The target is an Immunity protein 30 domain-containing protein from Lachnospiraceae.

Target sequence: MKYSEDLKKAILDENFTETHEILTRIIEEDEPLNYFSDIFSLMENNPNLDYGMPGPVVHFMEKYYKKGYEKELLLSIKRKPIIHTIWMLNRILNDSNLENREIYMHEMENVLTREDVDPKLRKETERFIHFQNNKTS

Starting minibinder sequence: MRRRYEVDFDDVIALARNREERRRVRAILRRLYRENPGMSSSPTGEPVRLPPEVVAELKAVLGAERMDALAERV

Folding the sequences together gives this model.
Amino acid sequence: MKYSEDLKKAILDENFTETHEILTRIIEEDEPLNYFSDIFSLMENNPNLDYGMPGPVVHFMEKYYKKGYEKELLLSIKRKPIIHTIWMLNRILNDSNLENREIYMHEMENVLTREDVDPKLRKETERFIHFQNNKTS
Amino acid sequence: MRRRYEVDFDDVIALARNREERRRVRAILRRLYRENPGMSSSPTGEPVRLPPEVVAELKAVLGAERMDALAERV
């Protein structure tokens, strides 16, 4: 993939401006969905990096919401949940028109069953679950 | 003149001109979303309307002029 090394470096450097510029080139000149697996792998291996709120990577991926993004996100969370991807999942759950909500809630709740979840990730995941459950009541 | 601040959190953070301002802005926004997880919009959702008290806190850090650049006039 043409921009893979440049994108990886920009993300690791926490250079949001450069990351956004590279992602824009990917949209214009390459196949965005082909980058998702590598981006999620990078995030899984760098759980404490600053990705933004939610940041250029999330804005880029969410352009493909309901076009494959949500499936790749769930696969990433199954492999290794991180705070940022759990936040991305909560953003999907904030969609008032979300179909199959139970699938997304199940995957978020499943995070709490893992033995490899650190206390900070557990606390944030529990907070999101509590919020989403009270929203639906 | 009354203003509404319907923004993405990244747009607010982008107004910071140095590390100290960015740190303070991020702390305010992290507190807001911690207290209101729905404030982090959805992939299809509209920008989030900032509560007036949060706008005041952000103005204290960034100044009214920079914050007003994000405002939608009502």

All structures here are computed, and every effect on binding is a prediction from the modelled interface, not a measurement.

Once F9L/G38L is made, the predicted interaction with the target is severely undermined relative to the starting design, the initial reference. In that design, binder F9 in helix 1 rests against target M53, and loop residue G38 only grazes target N94 and F131. The variant cannot be placed on the target reliably. Leucine may not suit a turn built around glycine, but the two mutations are not separated here.

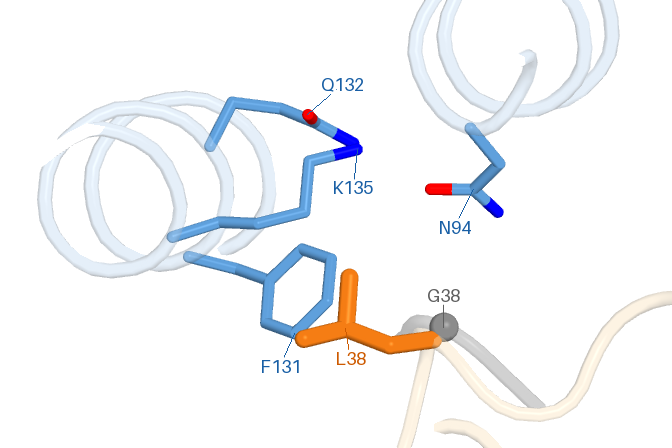
G38L, laid onto the starting pose near target N94, F131, Q132 and K135, with the old side chain gray, the new one orange and target residues blue. These views use one predicted model apiece and draw its polar contacts as dashes; the text counts only contacts that most of the models share.

Here's the takeaway for R22Y/S42T: predicted binding improves. R22, in the binder's helix 2, has no consistent partner, whereas Y22 lays its ring against target F16 and hydrogen-bonds to target D50. In the binder's loop, T42 keeps serine's contacts with target N94 and D95 and adds a backbone hydrogen bond to R91. Binder R30 also reaches target M53. Either mutation could contribute, and the variant becomes the reference.

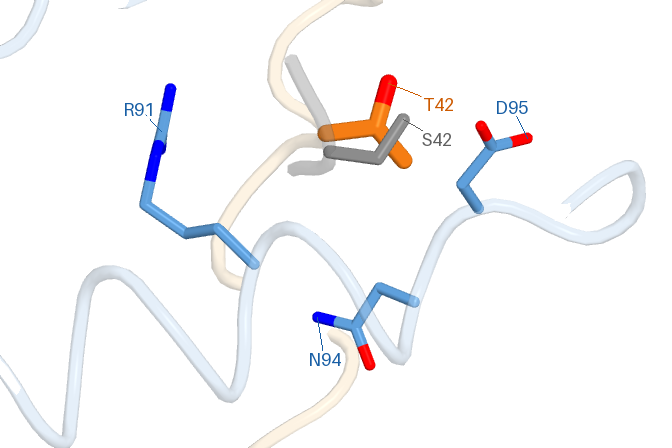
S42T with target R91, N94 and D95.

Flagging D8Y/S41A: the model suggests looser binding than the reference. Binder D8, just before helix 1, hydrogen-bonds to target H59, while tyrosine finds no lasting contact. A41 keeps the backbone bond to target R91 but lacks serine's side-chain bond, and neighboring T42 loses its own bond to R91. Both sites give up polar contacts, so the cost could come from either.

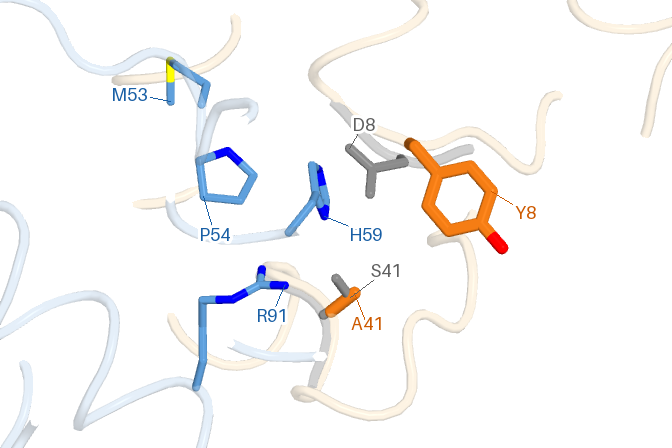
S41A and D8Y with target M53, P54, H59 and R91.

Should R26K/R30I/S41G be made, recognition of the target is expected to improve greatly. In helix 2, K26 preserves arginine's salt bridge with target D50 and also touches target M53. I30 still lies against M53, now with a wholly nonpolar side chain that should suit methionine, and binder Y33 joins them there.

G41 trades serine's bonds to target R91 for a backbone bond to N94. Binder S40 now holds R91 through its backbone instead of its side chain, and Y33 loses a hydrogen bond to target W87. Better enclosure of M53 and a resettled loop are both plausible causes. All three mutations enter the reference.

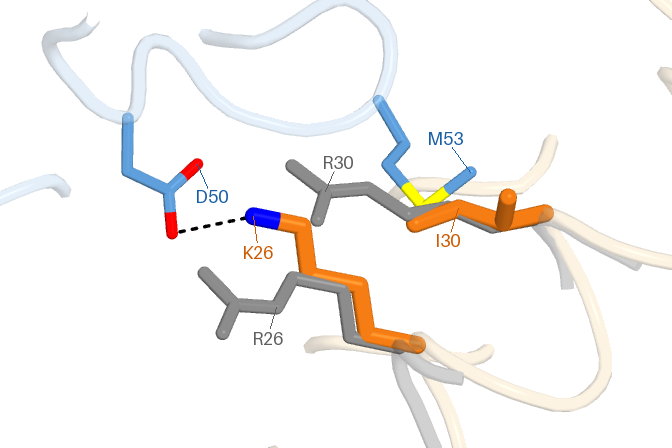
R26K and R30I with target D50 and M53.

Binding to the target under I13H/P43A is predicted to be impaired. H13 still meets target M53, but brings a polar ring where isoleucine offered only hydrocarbon, and binder K26 leaves M53. Binder P43 nestles among target E62, Y65, R91 and I92. Alanine stays near them all, swapping packing on R91 for a backbone hydrogen bond, but presumably fills the site less well and stiffens the loop less.

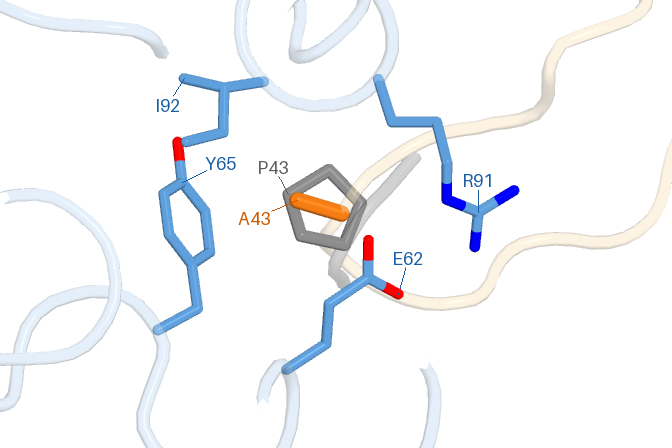
P43A with target E62, Y65, R91 and I92.

Once D10Q/I30A is made, the modelled interaction is greatly weakened. Binder D10, in helix 1, hydrogen-bonds to the backbone of target M53 and G55 and to the side chain of H59. Glutamine keeps the backbone bonds but merely leans on H59. A30 hardly reaches M53, which isoleucine helps cover. Losing the carboxylate, the nonpolar cover or both could explain the drop.

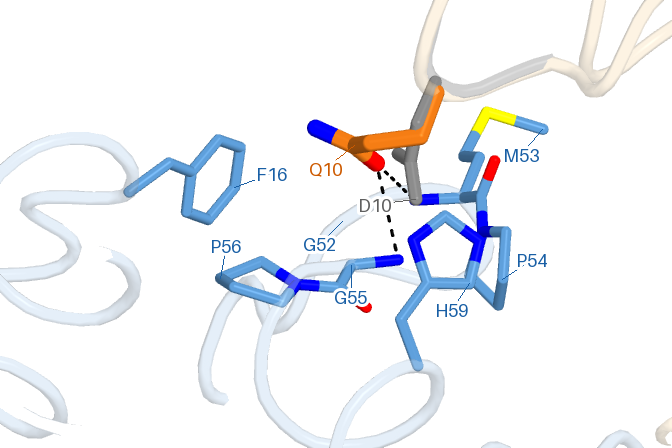
D10Q with target G52, M53, P54, G55 and H59.

Here's the takeaway for R34L/P37I: computed binding deteriorates sharply. Binder R34, in helix 2, forms a salt bridge with target E124 but sits near the positive K120 and R127. Leucine removes both attraction and repulsion, making a backbone bond to R127. I37 retains proline's packing on target F128 and F131 but loses its backbone bonds to N90 and N94, suggesting that proline helps aim the loop at those asparagines.

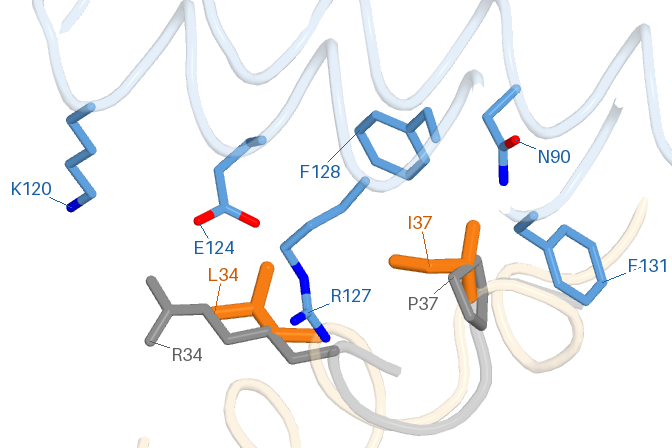
P37I and R34L with target N90, E124, R127, F128 and F131.

Flagging D10E/L29I: probably far looser than the reference, by prediction. Glutamate keeps the charge and the bond to the target G55 backbone, but loses aspartate's bonds to M53 and H59. In helix 2, I29 contacts target P54 where leucine contacted M53. Binder F9 and I13 make the same switch, and D8 lets go of H59. The binder seems to slip along this target loop, perhaps pushed by the longer acid or the differently branched isoleucine.

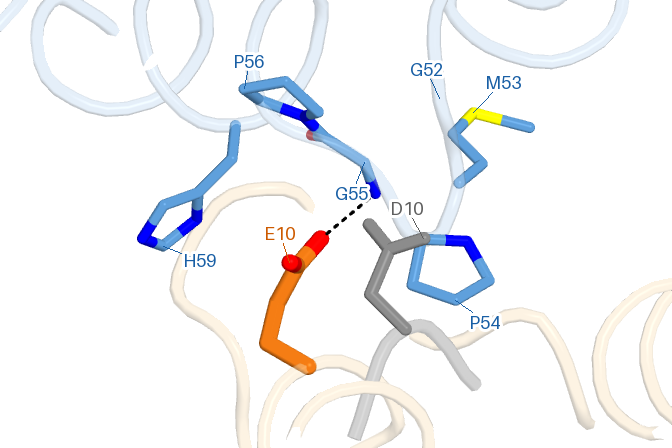
D10E with target M53, P54, G55 and H59.

Should D8N/P43R be made, predicted recognition will deteriorate badly. Asparagine is about the size of aspartate, yet N8 fails to hold target H59. R43 abandons proline's whole site at target E62, Y65, R91 and I92, while binder T42 and T44 lose contact with N94 and Y65. A long, charged side chain appears unable to substitute for the compact ring, although D8N may share the cost.

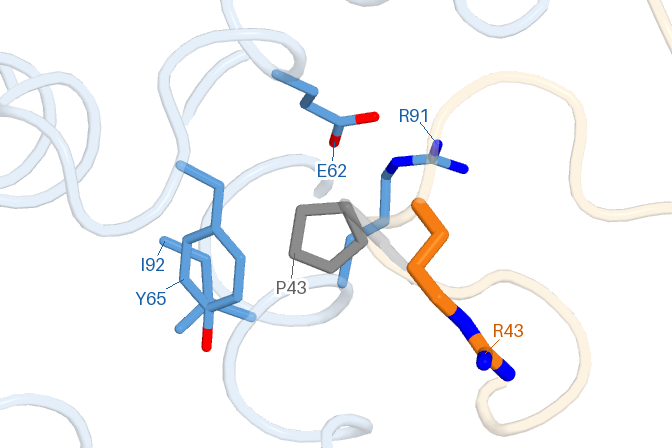
P43R with target E62, Y65, R91 and I92.

Binding under Y33V/S40A is predicted to improve. V33, in helix 2, keeps tyrosine's contacts with target W87 and F128 but no longer reaches M53. In the loop, A40 keeps the backbone bond to target R91 while giving up serine's packing on W87 and its hydrogen bonds to W87 and N90. The contacts, which only shrink, do not explain the gain. Both mutations are carried forward in the new reference.

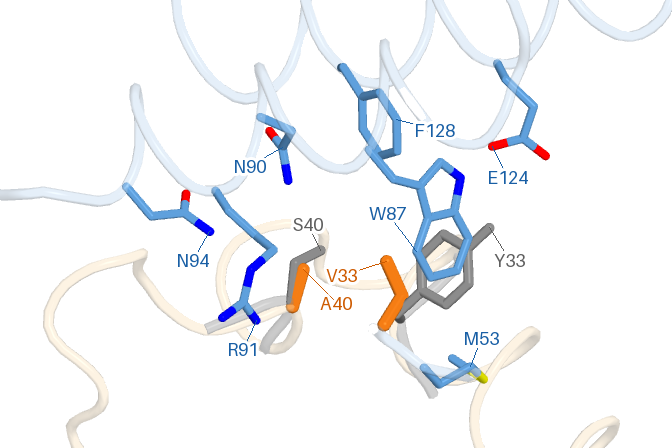
S40A and Y33V with target M53, W87, N90, R91 and F128.

Once K26M/P43W is made, the predicted interaction is drastically undermined. No dependable bound arrangement emerges, so only the old contacts offer clues. Methionine cannot replace binder K26's salt bridge with target D50, and tryptophan is probably too bulky for proline's place beside target Y65 and I92.

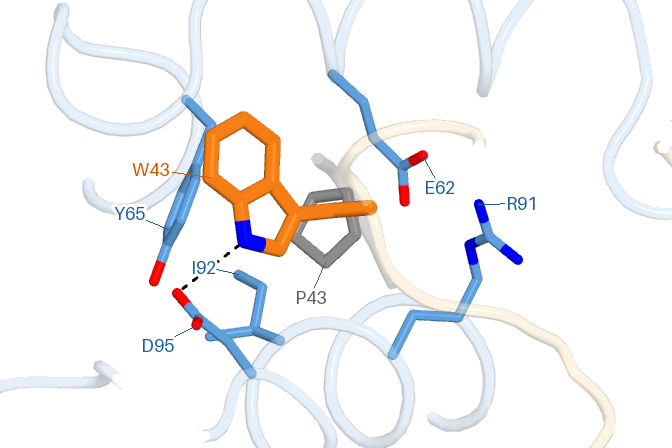
P43W with target E62, Y65, R91, I92 and D95.

Here's the takeaway for K26R/V33N/R34L: modelled binding falls steeply. R26 retains the salt bridge with target D50, though not lysine's contact with M53. N33 puts a polar amide against target W87 and loses F128. L34 scarcely reaches target E124 and R127, which arginine engages. Earlier references carried R26, so the other two mutations seem likelier causes, and R34L has now appeared twice in much poorer variants.

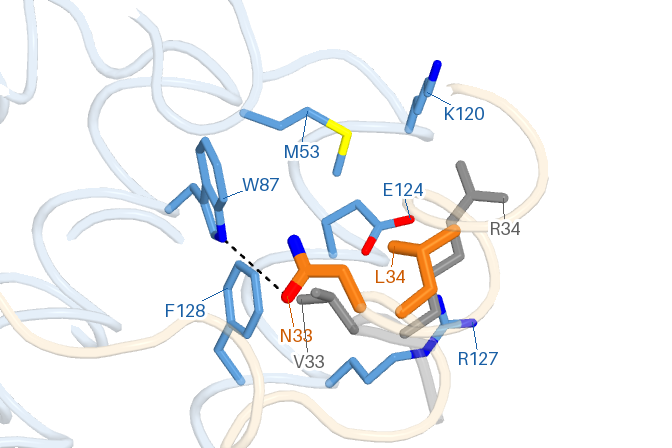
R34L and V33N with target W87, E124, R127 and F128.

Flagging I13L/A40L: the prediction is tighter binding than the reference. L13 contacts target M53 as isoleucine does. L40 keeps alanine's backbone bond to target R91 and extends onto W87, N90 and F128, a largely aromatic surface well suited to leucine. Binder V33 withdraws from W87, R34 loses its salt bridge with E124, and D10 gains contact with P54. The added packing at position 40 is the most apparent explanation, though it is not isolated. This variant becomes the reference.

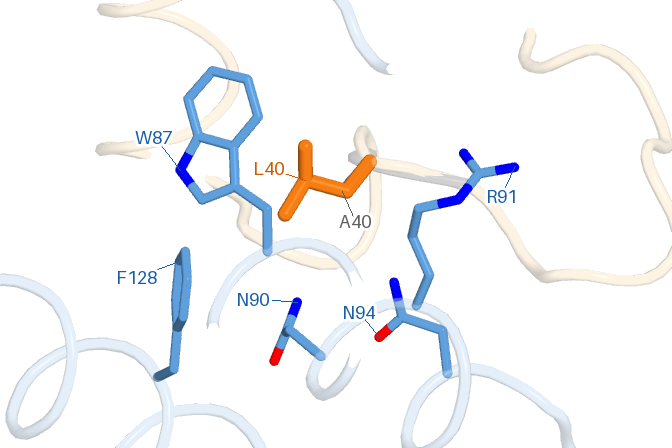
A40L with target W87, N90, R91, N94 and F128.

Should F9L/T42W be made, recognition is expected to deteriorate markedly. L9 stays on target M53, like phenylalanine. W42 spreads over target N94 and D95 but loses threonine's backbone bond to R91. Nearby, binder L40 loses N90, and V33 moves from F128 to W87. The large indole may be displacing the loop.

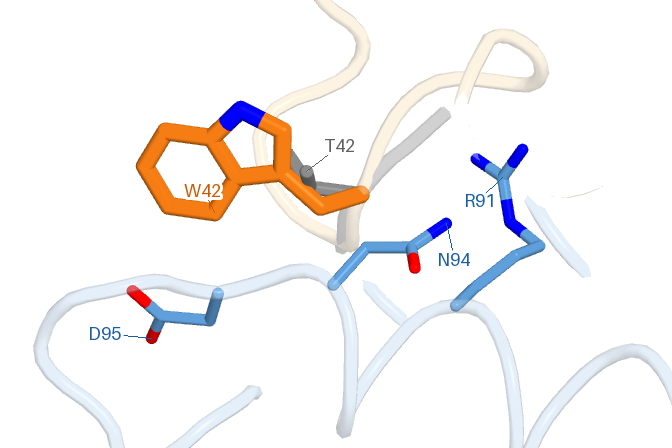
T42W with target R91, N94 and D95.

Binding under D10E/K26L is predicted to be heavily impaired. E10 reaches target H59 and the G55 backbone, but again loses aspartate's bonds to M53. Binder L13 also leaves M53, and D8 leaves H59. L26 has no charge to pair with target D50 and only brushes it. Both glutamate variants suggest that length matters at position 10, although each carries another possible liability.

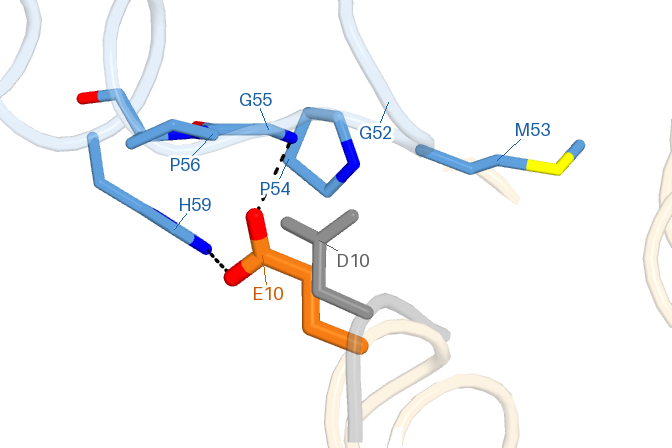
D10E with target M53, P54, G55 and H59.

Once F9L/T44F is made, the predicted interaction stays about as it is in the reference, which is retained. L9 again maintains contact with target M53. In the binder's loop, F44 keeps threonine's contact with target Y65 and adds D95, to no evident benefit. Unless the two effects cancel, F9L is tolerated, which points to G38L and T42W as the main problems in its earlier pairings.

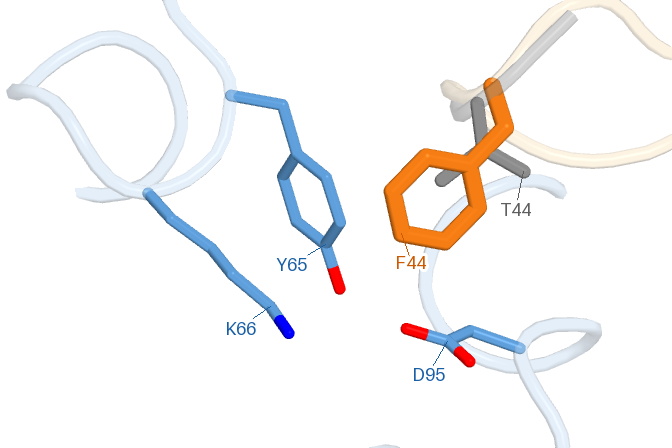
T44F with target Y65, K66 and D95.

Here's the takeaway for F9R/Y22F/I30V: predicted binding drops substantially. R9 still touches target M53 but brings a positive charge near target R91. F22 keeps the ring contact with target F16 but, without tyrosine's hydroxyl, loses D50. V30 remains on M53 with less bulk than isoleucine. Binder P37 also loses its bond to N90. Repulsion, a missing hydrogen bond and thinner packing could all contribute.

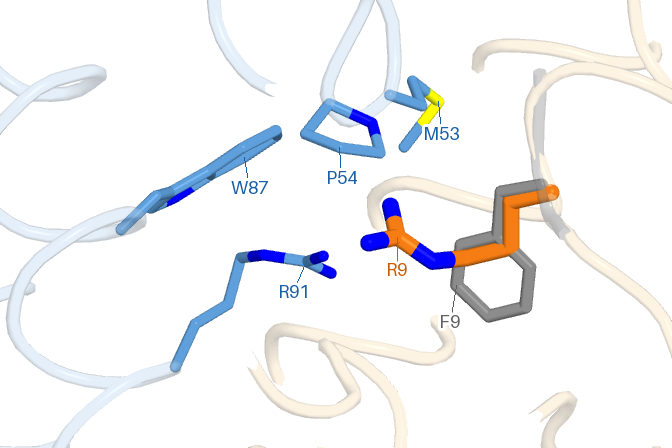
F9R with target M53, P54, W87 and R91.

Flagging P37G/G38Y: the model indicates much looser binding than the reference. G37 gives up proline's packing on target F128 and F131 and its backbone bonds to N90 and N94. Y38, replacing a glycine that hardly meets the target, takes over those bonds and the F128 contact and hydrogen-bonds to E124. However, binder V33 loses F128, and distant D10 loses a backbone bond to M53. The rearranged turn may shift the whole binder, outweighing the new contacts.

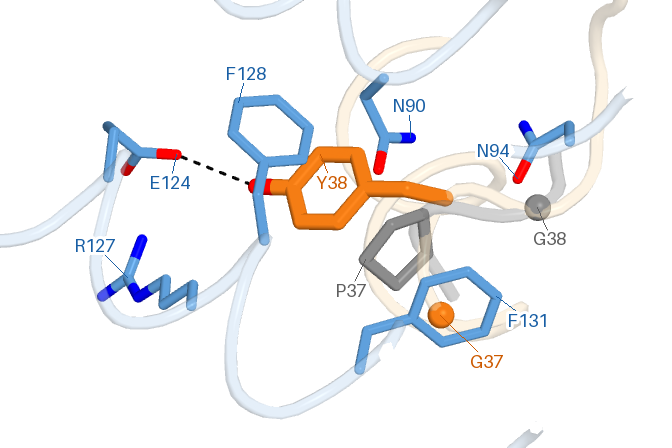
G38Y and P37G with target N90, N94, E124, F128 and F131.

Should L40Y/G41M be made, computed recognition will deteriorate strongly. Y40 keeps target W87 and the backbone bond to R91, but reaches toward M53 and P54, leaving leucine's contacts with N90 and F128. Binder V33 also loses F128. M41 loses glycine's backbone bond to target N94 and offers little in return. Either larger side chain may be too much for this stretch of loop.

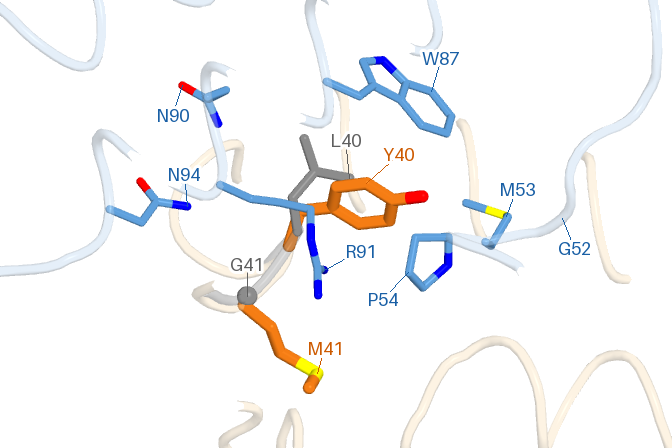
L40Y and G41M with target M53, P54, W87, N90, R91 and N94.

The best design overall is the reference established by I13L/A40L. Relative to the start, it carries I13L/R22Y/R26K/R30I/Y33V/S40L/S41G/S42T. It is predicted to bind far better, with a confidently modelled interface.

Final sequence: MRRRYEVDFDDVLALARNREEYRRVKAILIRLVRENPGMLGTPTGEPVRLPPEVVAELKAVLGAERMDALAERV

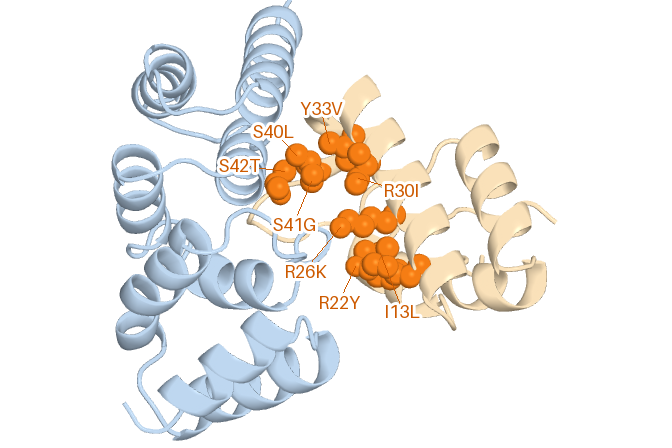
The final complex, with the target pale blue, the binder pale orange and side chains that differ from the start as orange spheres.

Because mutations come in groups, preferences at single positions remain inferences. The predictions favor a binder that surrounds target M53 with nonpolar side chains: phenylalanine or leucine at 9, leucine at 13 and 29, and isoleucine at 30. Around that cluster they favor specific polar partners. Binder D10 holds the target backbone at M53 and G55 and shares H59 with D8, while the Y22 hydroxyl and a positive charge at 26 engage target D50.

At the target's W87, F128 and F131 surface, the predictions favor moderately sized nonpolar residues, namely binder V33, P37 and L40, with R34 retained beside them. The binder's loop does best with glycine at 38 and 41 and a small residue such as threonine at 42, presenting its backbone to target N90, R91 and N94. Binder P43 fills the site among target E62, Y65, R91 and I92, while position 44 appears more permissive.

The predictions disfavor replacing either aspartate or either proline, removing the charge at 26, putting arginine at 9 near target R91, or making positions 13 and 33 polar. They also disfavor bulky residues at 38 and 41 to 43 and tyrosine at 40, even where these bring new contacts.